# Mutating a helical minibinder against a clam fatty acid-binding protein

The target was fatty acid-binding protein 10-A, liver basic-like, from Veneridae, the venus clams.

Target sequence, possibly one domain of the protein: MDMNGKWKLVSAENIPEICDVLGTTAENKDLAIKLMSLGSNGTQYINIDGDNVSIIYNIPGKTIKIDTKMGQPVDMPFFDGRMLKCVFSVNGDNIVENQTGAFEAVNICFRQGSQLVLKMTAKGVTTTRVYDKE

The binder began as a 70-residue helical design.

Starting sequence: SKEEALAQLEALLEDAQNVSYGLHLLEVRIERSNFFSEEDKARMNRDIDVAIEKIEKVVEILRDRIMELQ

The predicted pose of the binder on its target:
Amino acid sequence: MDMNGKWKLVSAENIPEICDVLGTTAENKDLAIKLMSLGSNGTQYINIDGDNVSIIYNIPGKTIKIDTKMGQPVDMPFFDGRMLKCVFSVNGDNIVENQTGAFEAVNICFRQGSQLVLKMTAKGVTTTRVYDKE
Amino acid sequence: SKEEALAQLEALLEDAQNVSYGLHLLEVRIERSNFFSEEDKARMNRDIDVAIEKIEKVVEILRDRIMELQ
Repeated sequence: MDMNGKWKLVSAENIPEICDVLGTTAENKDLAIKLMSLGSNGTQYINIDGDNVSIIYNIPGKTIKIDTKMGQPVDMPFFDGRMLKCVFSVNGDNIVENQTGAFEAVNICFRQGSQLVLKMTAKGVTTTRVYDKE
Repeated sequence: SKEEALAQLEALLEDAQNVSYGLHLLEVRIERSNFFSEEDKARMNRDIDVAIEKIEKVVEILRDRIMELQ
């Protein structure tokens, strides 16, 4: 399923809950809730071309750029500055991002009808964000 | 050069986004504080919300300019 394009956030669930299991500080949890809500108008641009993965992630006050290859470990800061090592891969119709370092998590990105769904799971808790294509 | 212009625009974008991030963080810190009445928190946060709106318009212009050069 083609994931390329510009995507705008239309739903976000379990942001406080994922923050708790990630050991996020109370201040950064409040900030995450504020910046990741529907009112944030968060967007992302995805361009996957063969093994090349290019993602631009925009939230209020922050742009995160990812340029990597499938299977290639890349060091990236999480929202709160904690450092992660990330590996992207394809599993069926899913793009999978395995995160290690400051914490361990798995992000799964897939198409559901006209929408893009992003699920992050850590310690049995899943946060789900849903995007519409622009 | 095009590469130099893009680098300068990216730096300005980062600066503007740091201002936006700082304004959001300020709101969080004010709300978490025990030093102010709820009335004072509301007044400060209303003004900060206006500042956020204004800086995000600057961010939008910078993003559009970067997209035009690519």

The site had two parts. A helical stretch of the target presented Ala26, Glu27, Asp30, Leu31, Lys34 and Leu35. Beside it, two strands running from Ile56 to Lys65 turned at Pro60 and Gly61, with Lys6 and Tyr45 on other strands.

All structures and binding changes described here are computational predictions rather than experimental observations. Each design was made from, and compared with, the best one so far, called the incumbent.

## M67Q

Binder Met67, on the second helix, had no persistent target contact. Replacing it was predicted to be neutral, and the incumbent stayed. Glutamine found no partner either, although binder Arg63 lost a hydrogen bond to target Thr63.

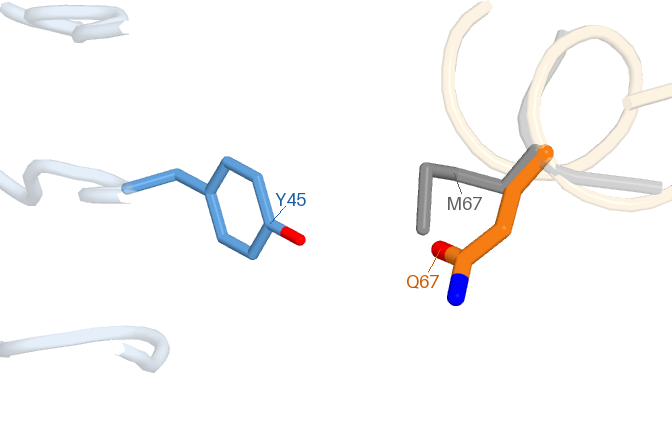
M67Q is shown near target Tyr45, with the old side chain gray, the new one orange and target residues blue. The close-ups each come from a single predicted structure, whose polar contacts are dashed; the text follows the consensus of the predictions, so the two can differ.

## Y21H, V28A and E56D

Binder Tyr21 lay against target Leu31, Leu35, Gly61 and Lys62, and binder Val28 against target Glu27, Asp30, Leu31 and Lys34. Binder Glu56 grazed the target's turn.

The design was a large predicted loss and could not be placed reliably on the target. All three side chains shrank, so lost packing around target Leu31 is a plausible but unverified cause.

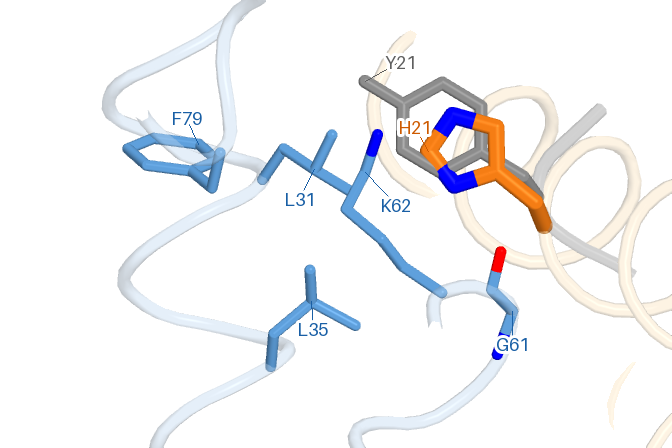
Y21H is shown with target Leu31, Leu35, Gly61, Lys62 and Phe79.

## Q17E, L25K and V50E

Binder Gln17 rested on target Gly61 and Lys62 and hydrogen-bonded to target Thr63. Binder Leu25 touched target Glu27, while binder Val50 had no stable contact.

The combination was predicted to be beneficial and became the incumbent. Binder Glu17 bonded to both the side chain and backbone of target Thr63, Lys25 packed on target Leu31, and Glu50 stayed free. Binder Glu56 settled on target Pro60, and binder Arg63 exchanged its bond to target Asn58 for bonds to the backbone of Ile59 and Lys62. A better-anchored turn may explain the gain, though no mutation was isolated.

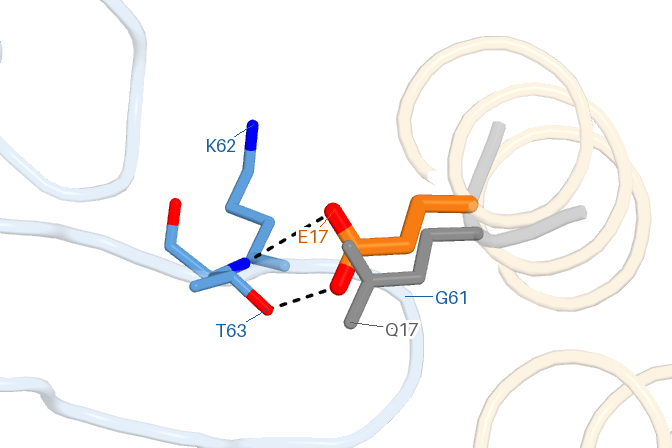
Q17E is shown with target Gly61, Lys62 and Thr63.

## L13V, E27D, R29K and R63K

Binder Leu13 brushed target Thr63. Binder Glu27 and Arg29 formed salt bridges with target Lys34 and Glu27, respectively, and binder Arg63 bonded to target Ile59, Lys62 and Thr63.

This design was computed to be unfavorable. In the binder, Val13 lost contact, Asp27 kept its salt bridge, Lys29 merely packed, and Lys63 bonded only to target Asn58. Lysine preserves charge but probably could not replace arginine's broad array of hydrogen-bond donors.

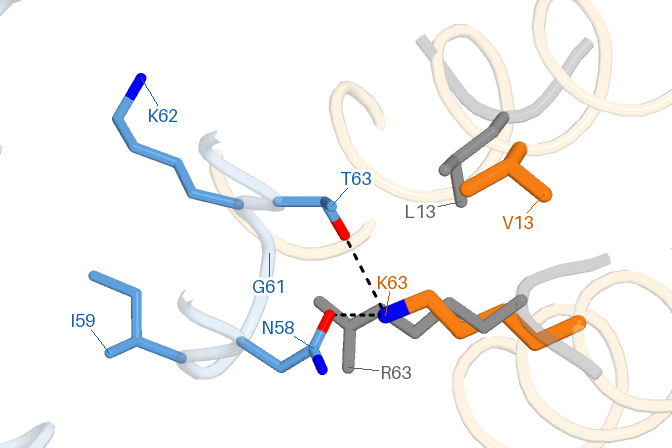
R63K and L13V are shown with target Asn58, Ile59, Gly61, Lys62 and Thr63.

## R32K, R63D and Q70D

Binder Arg32 packed on target Ala26 and Glu27 and paired with Asp30. Binder Arg63 held the target's turn, and binder Gln70 skimmed target Ile56 and Lys65.

The result was far inferior by the score. Binder Lys32 retained the salt bridge, but neither new aspartate engaged the target. Position 63 is a likely contributor, since aspartate cannot donate hydrogen bonds to backbone carbonyls.

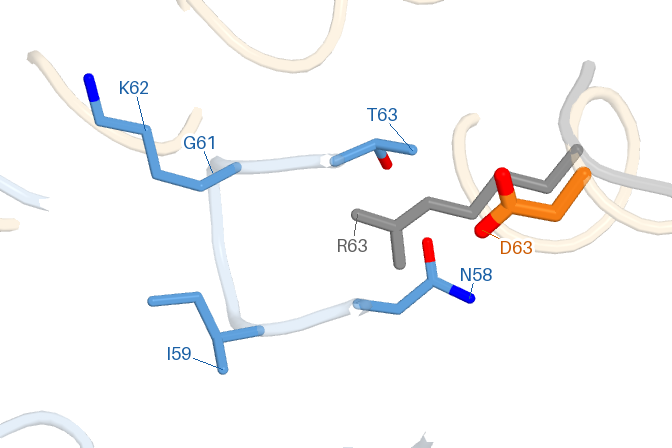
R63D is shown with target Asn58, Ile59, Gly61, Lys62 and Thr63.

## E10F, E17F and R32K

Binder Glu10 paired with target Lys65, Glu17 bonded to target Thr63, and Arg32 paired with target Asp30.

The variant was expected to be a much weaker binder, and its binding geometry was uncertain. Phenylalanine at binder position 17 cannot make glutamate's hydrogen bonds, which may have contributed.

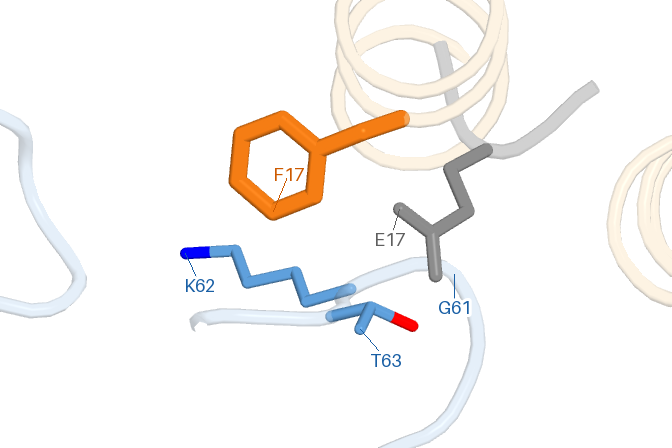
E17F is shown with target Gly61, Lys62 and Thr63.

## R32K, E56K and M67V

Besides Arg32, this design changed binder Glu56, which packed on target Pro60 and bonded to the Gly61 backbone, and binder Met67, which by now touched target Tyr45.

A large loss was predicted. Binder Lys32 still paired with target Asp30, but Lys56 turned to target Asn41 and Val67 lost contact. Releasing the turn and Tyr45 together may have loosened the binder's second helix from the target.

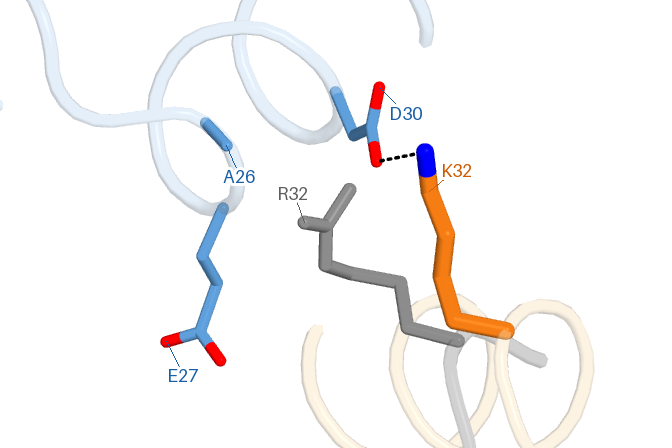
R32K is shown with target Ala26, Glu27 and Asp30.

## E10W, E17M and E27D

These three binder glutamates engaged target Lys65, Thr63 and Lys34, respectively. Their replacement was predicted to be deleterious.

Binder Trp10 packed on target Ile56, Thr63 and Lys65, and Asp27 kept its salt bridge. Binder Met17 preserved the packing but lost the hydrogen bonds to target Thr63. Added nonpolar contact apparently did not compensate for the lost polar interactions.

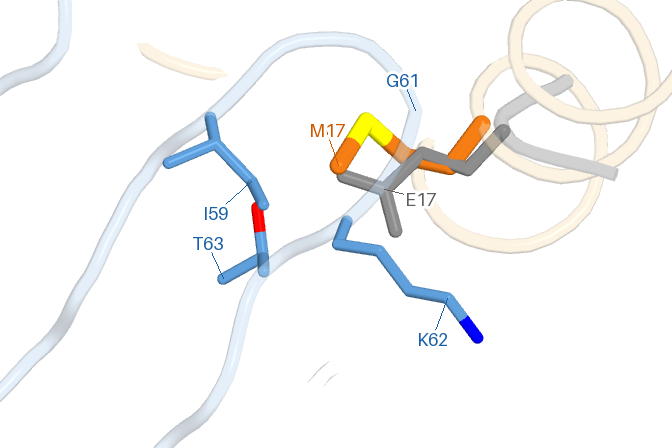
E17M is shown with target Ile59, Gly61, Lys62 and Thr63.

## E27I, R29H, R32K and M67A

Binder Glu27, Arg29 and Arg32 made salt bridges to target Lys34, Glu27 and Asp30, in that order, while binder Met67 touched target Tyr45.

The design was computed to be strongly unfavorable. Binder Ile27 only packed, His29 hydrogen-bonded to target Glu27, Lys32 hardly reached the target, and Ala67 lost contact. Removing all three charge pairs with the target's helix probably mattered.

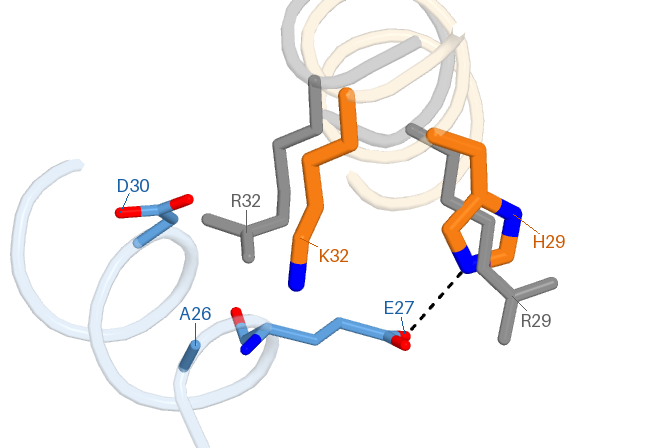
R32K and R29H are shown with target Ala26, Glu27 and Asp30.

## H24N

Binder His24 hydrogen-bonded to target Lys34 and packed on Leu35 and Pro60. Asparagine gave a predicted gain and was carried forward.

It kept the hydrogen bond and packed on target Lys34 and Leu35 while leaving Pro60. This mutation alone earned the improvement, but so modest a change in contacts does not explain it.

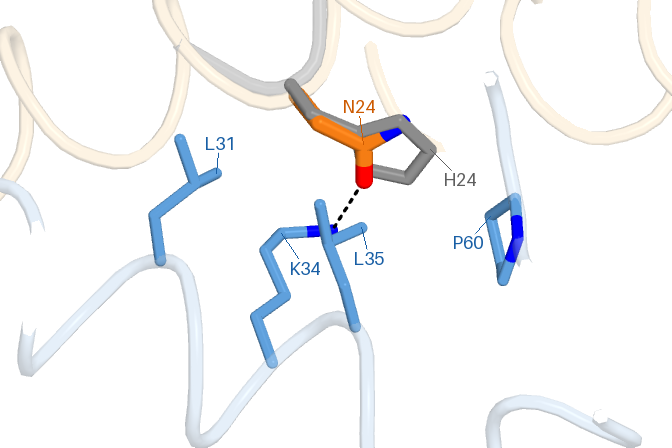
H24N is shown with target Leu31, Lys34, Leu35 and Pro60.

## N24D, R29E and R63E

Binder Asn24 bonded to target Lys34, Arg29 paired with target Glu27, and Arg63 bonded to target Asn58, Ile59, Lys62 and Thr63.

The mutations were predicted to be severely deleterious, with no trustworthy arrangement of the complex. Binder Glu29 would presumably repel target Glu27, and Glu63 could not supply arginine's donors.

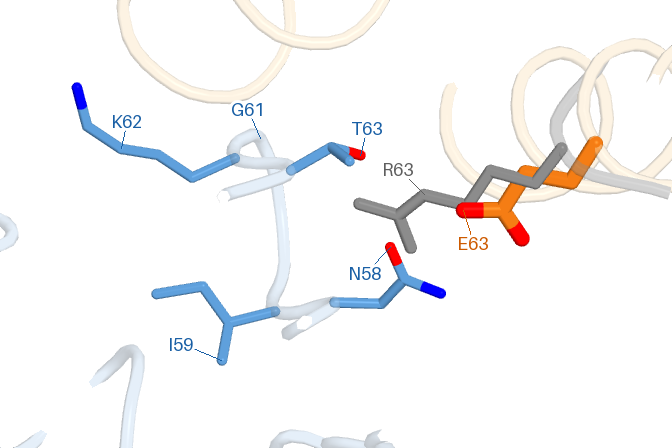
R63E is shown with target Asn58, Ile59, Gly61, Lys62 and Thr63, with the variant laid onto the earlier design's pose.

## E17R, R63V and M67Q

Binder Glu17 and Arg63 both bonded to target Thr63, and binder Met67 lay on target Tyr45. Much weaker binding was expected after their replacement.

Binder Arg17 packed on target Asn58 instead, Val63 lost contact, and Gln67 just grazed target Lys6. Binder Glu56 also left the turn, suggesting that this whole polar network had come apart.

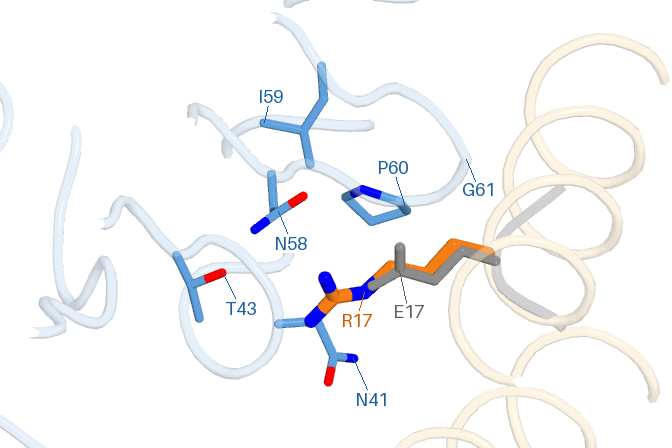
E17R is shown with target Asn41, Thr43 and Asn58 through Gly61, with the old binder laid onto the new pose.

## E39A

Binder Glu39, on the second helix, had no lasting target contact. The mutation was computed to be neutral and was not kept. Alanine made no contact either, as expected away from the interface.

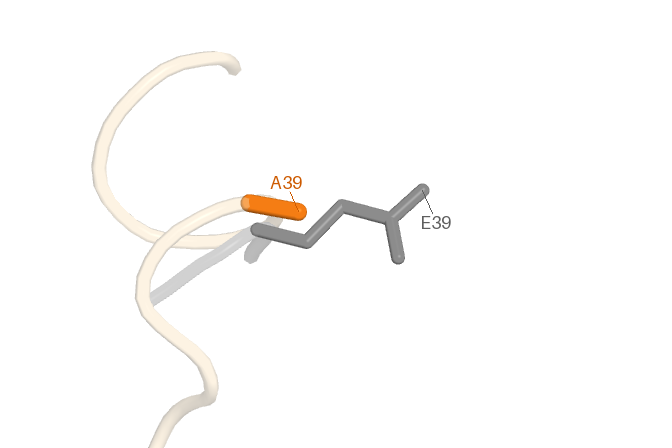
E39A is shown with no target residue close enough to draw.

## N24F

Binder Asn24 bonded to target Lys34 and packed on Lys34 and Leu35. Phenylalanine was about equal by the score, so asparagine stayed.

The ring lost the hydrogen bond but added packing on target Pro60, while binder Glu31 gained a salt bridge to target Lys34. These changes may have offset one another. Small size alone evidently did not explain asparagine's advantage over histidine.

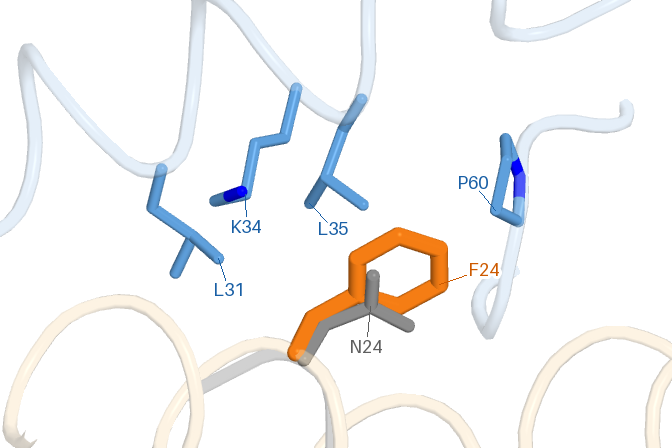
N24F is shown with target Leu31, Lys34, Leu35 and Pro60.

## E10V

Binder Glu10 formed a salt bridge with target Lys65. Valine brought no clear predicted change and was not adopted. It made no stable contact, suggesting that this charge pair at the edge of the site contributed little.

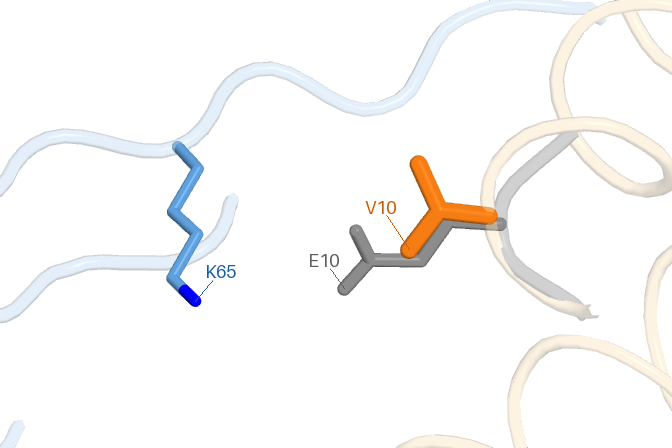
E10V is shown with target Lys65.

## R32N

Binder Arg32 packed on target Ala26 and Glu27 and paired with Asp30. The mutation was predicted to be neutral, leaving the incumbent in place.

Asparagine lost the packing but hydrogen-bonded to target Asp30, so an uncharged donor seemed sufficient. This cautions against blaming R32K for the earlier predicted losses.

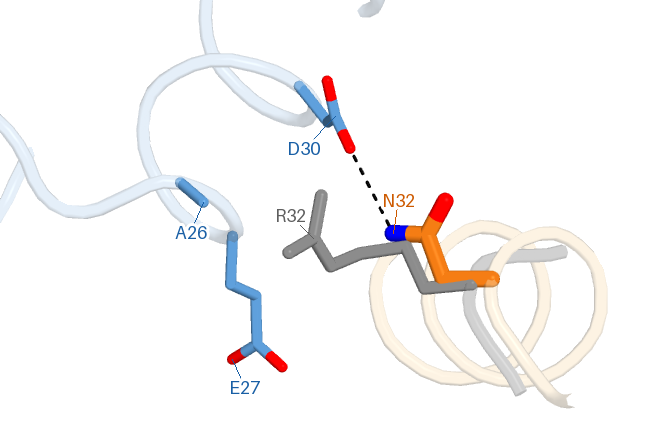
R32N is shown with target Ala26, Glu27 and Asp30.

## D15R, A16H, Y21M and E27Q

Binder Asp15 and Ala16 had no steady partners. Binder Tyr21 packed on target Leu31, Leu35, Gly61 and Lys62, and binder Glu27 paired with target Lys34.

This design was superior by the score and became the incumbent. Binder Arg15 and His16 stayed free, Met21 kept all of tyrosine's partners except Leu31, and Gln27 hydrogen-bonded to target Lys34. Binder Asn24 moved its hydrogen bond to the backbone of target Pro60. Flexible methionine may have allowed a better fit, but the credit belongs to the set.

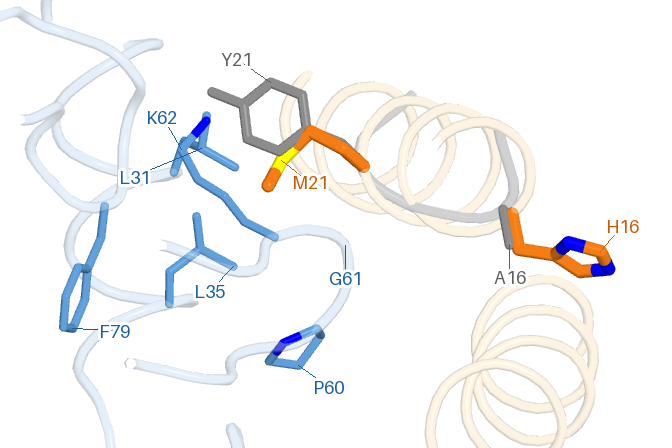
Y21M and A16H are shown with target Leu31, Leu35, Pro60, Gly61, Lys62 and Phe79.

## R32F

Binder Arg32 still touched target Ala26 and Glu27 and paired with Asp30. This single mutation was a large predicted loss.

Phenylalanine packed on all three but offered no hydrogen bond. Given that asparagine had been tolerated, the likely problem was covering a carboxylate without giving it a polar partner.

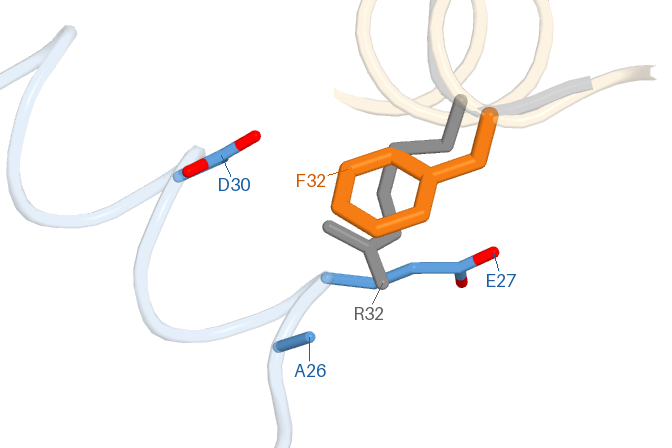
R32F is shown with target Ala26, Glu27 and Asp30.

## R29N, E56Y and D64W

Binder Arg29 paired with target Glu27, Glu56 held target Pro60 and Gly61, and Asp64 brushed target Lys6. The combination was computed to be highly unfavorable.

Binder Asn29 scarcely reached target Glu27, Tyr56 only grazed target Asn41, and Trp64 made no stable contact. Binder Asn24 also lost its bond to target Pro60, so both parts of the site were probably weakened.

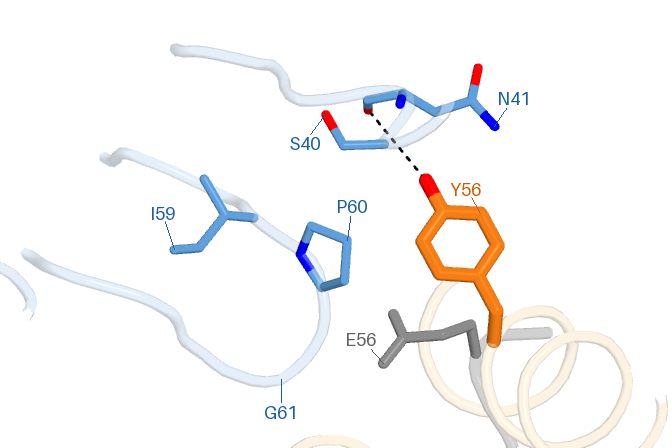
E56Y is shown with target Ser40, Asn41, Ile59, Pro60 and Gly61.

## What this target wants from a binder

The best design carried D15R, A16H, Q17E, Y21M, H24N, L25K, E27Q and V50E. It was far superior to the start by the score, with a confidently predicted interface.

Final sequence: SKEEALAQLEALLERHENVSMGLNKLQVRIERSNFFSEEDKARMNRDIDEAIEKIEKVVEILRDRIMELQ

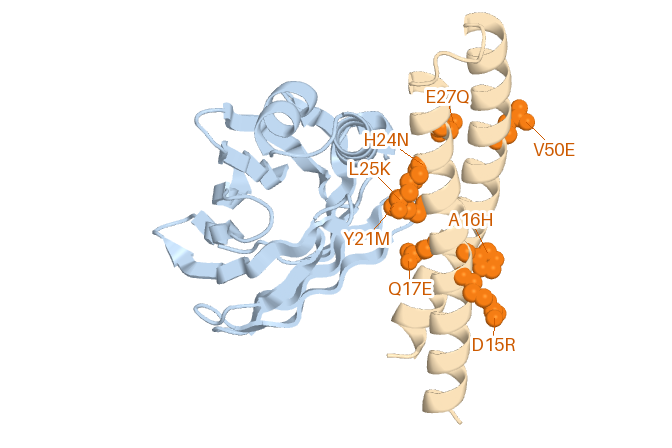
The final complex is shown with the target pale blue, the binder pale orange and side chains that differ from the start as orange spheres.

The predictions favored a hydrogen-bond network around the target's turn and flanking strands, built from binder Glu17, Glu56 and Arg63. Every design that replaced one of these was a predicted loss, though always with other mutations present.

In the middle, they favored nonpolar packing from binder Met21 on target Leu35 and the turn, and from Val28 and the long side chain of Lys25 on target Leu31. Binder position 24 did better with asparagine or phenylalanine than with histidine, and an uncharged glutamine at 27 could serve target Lys34.

Facing target Glu27 and Asp30, the predictions favored arginine at binder position 29 and a hydrogen-bond donor, arginine or asparagine, at 32. Binder positions 10 and 39 tolerated small nonpolar residues. The clearest thing to avoid was phenylalanine against target Asp30. Reversing interface charges and trading hydrogen bonds for hydrophobic bulk at the turn also accompanied predicted losses.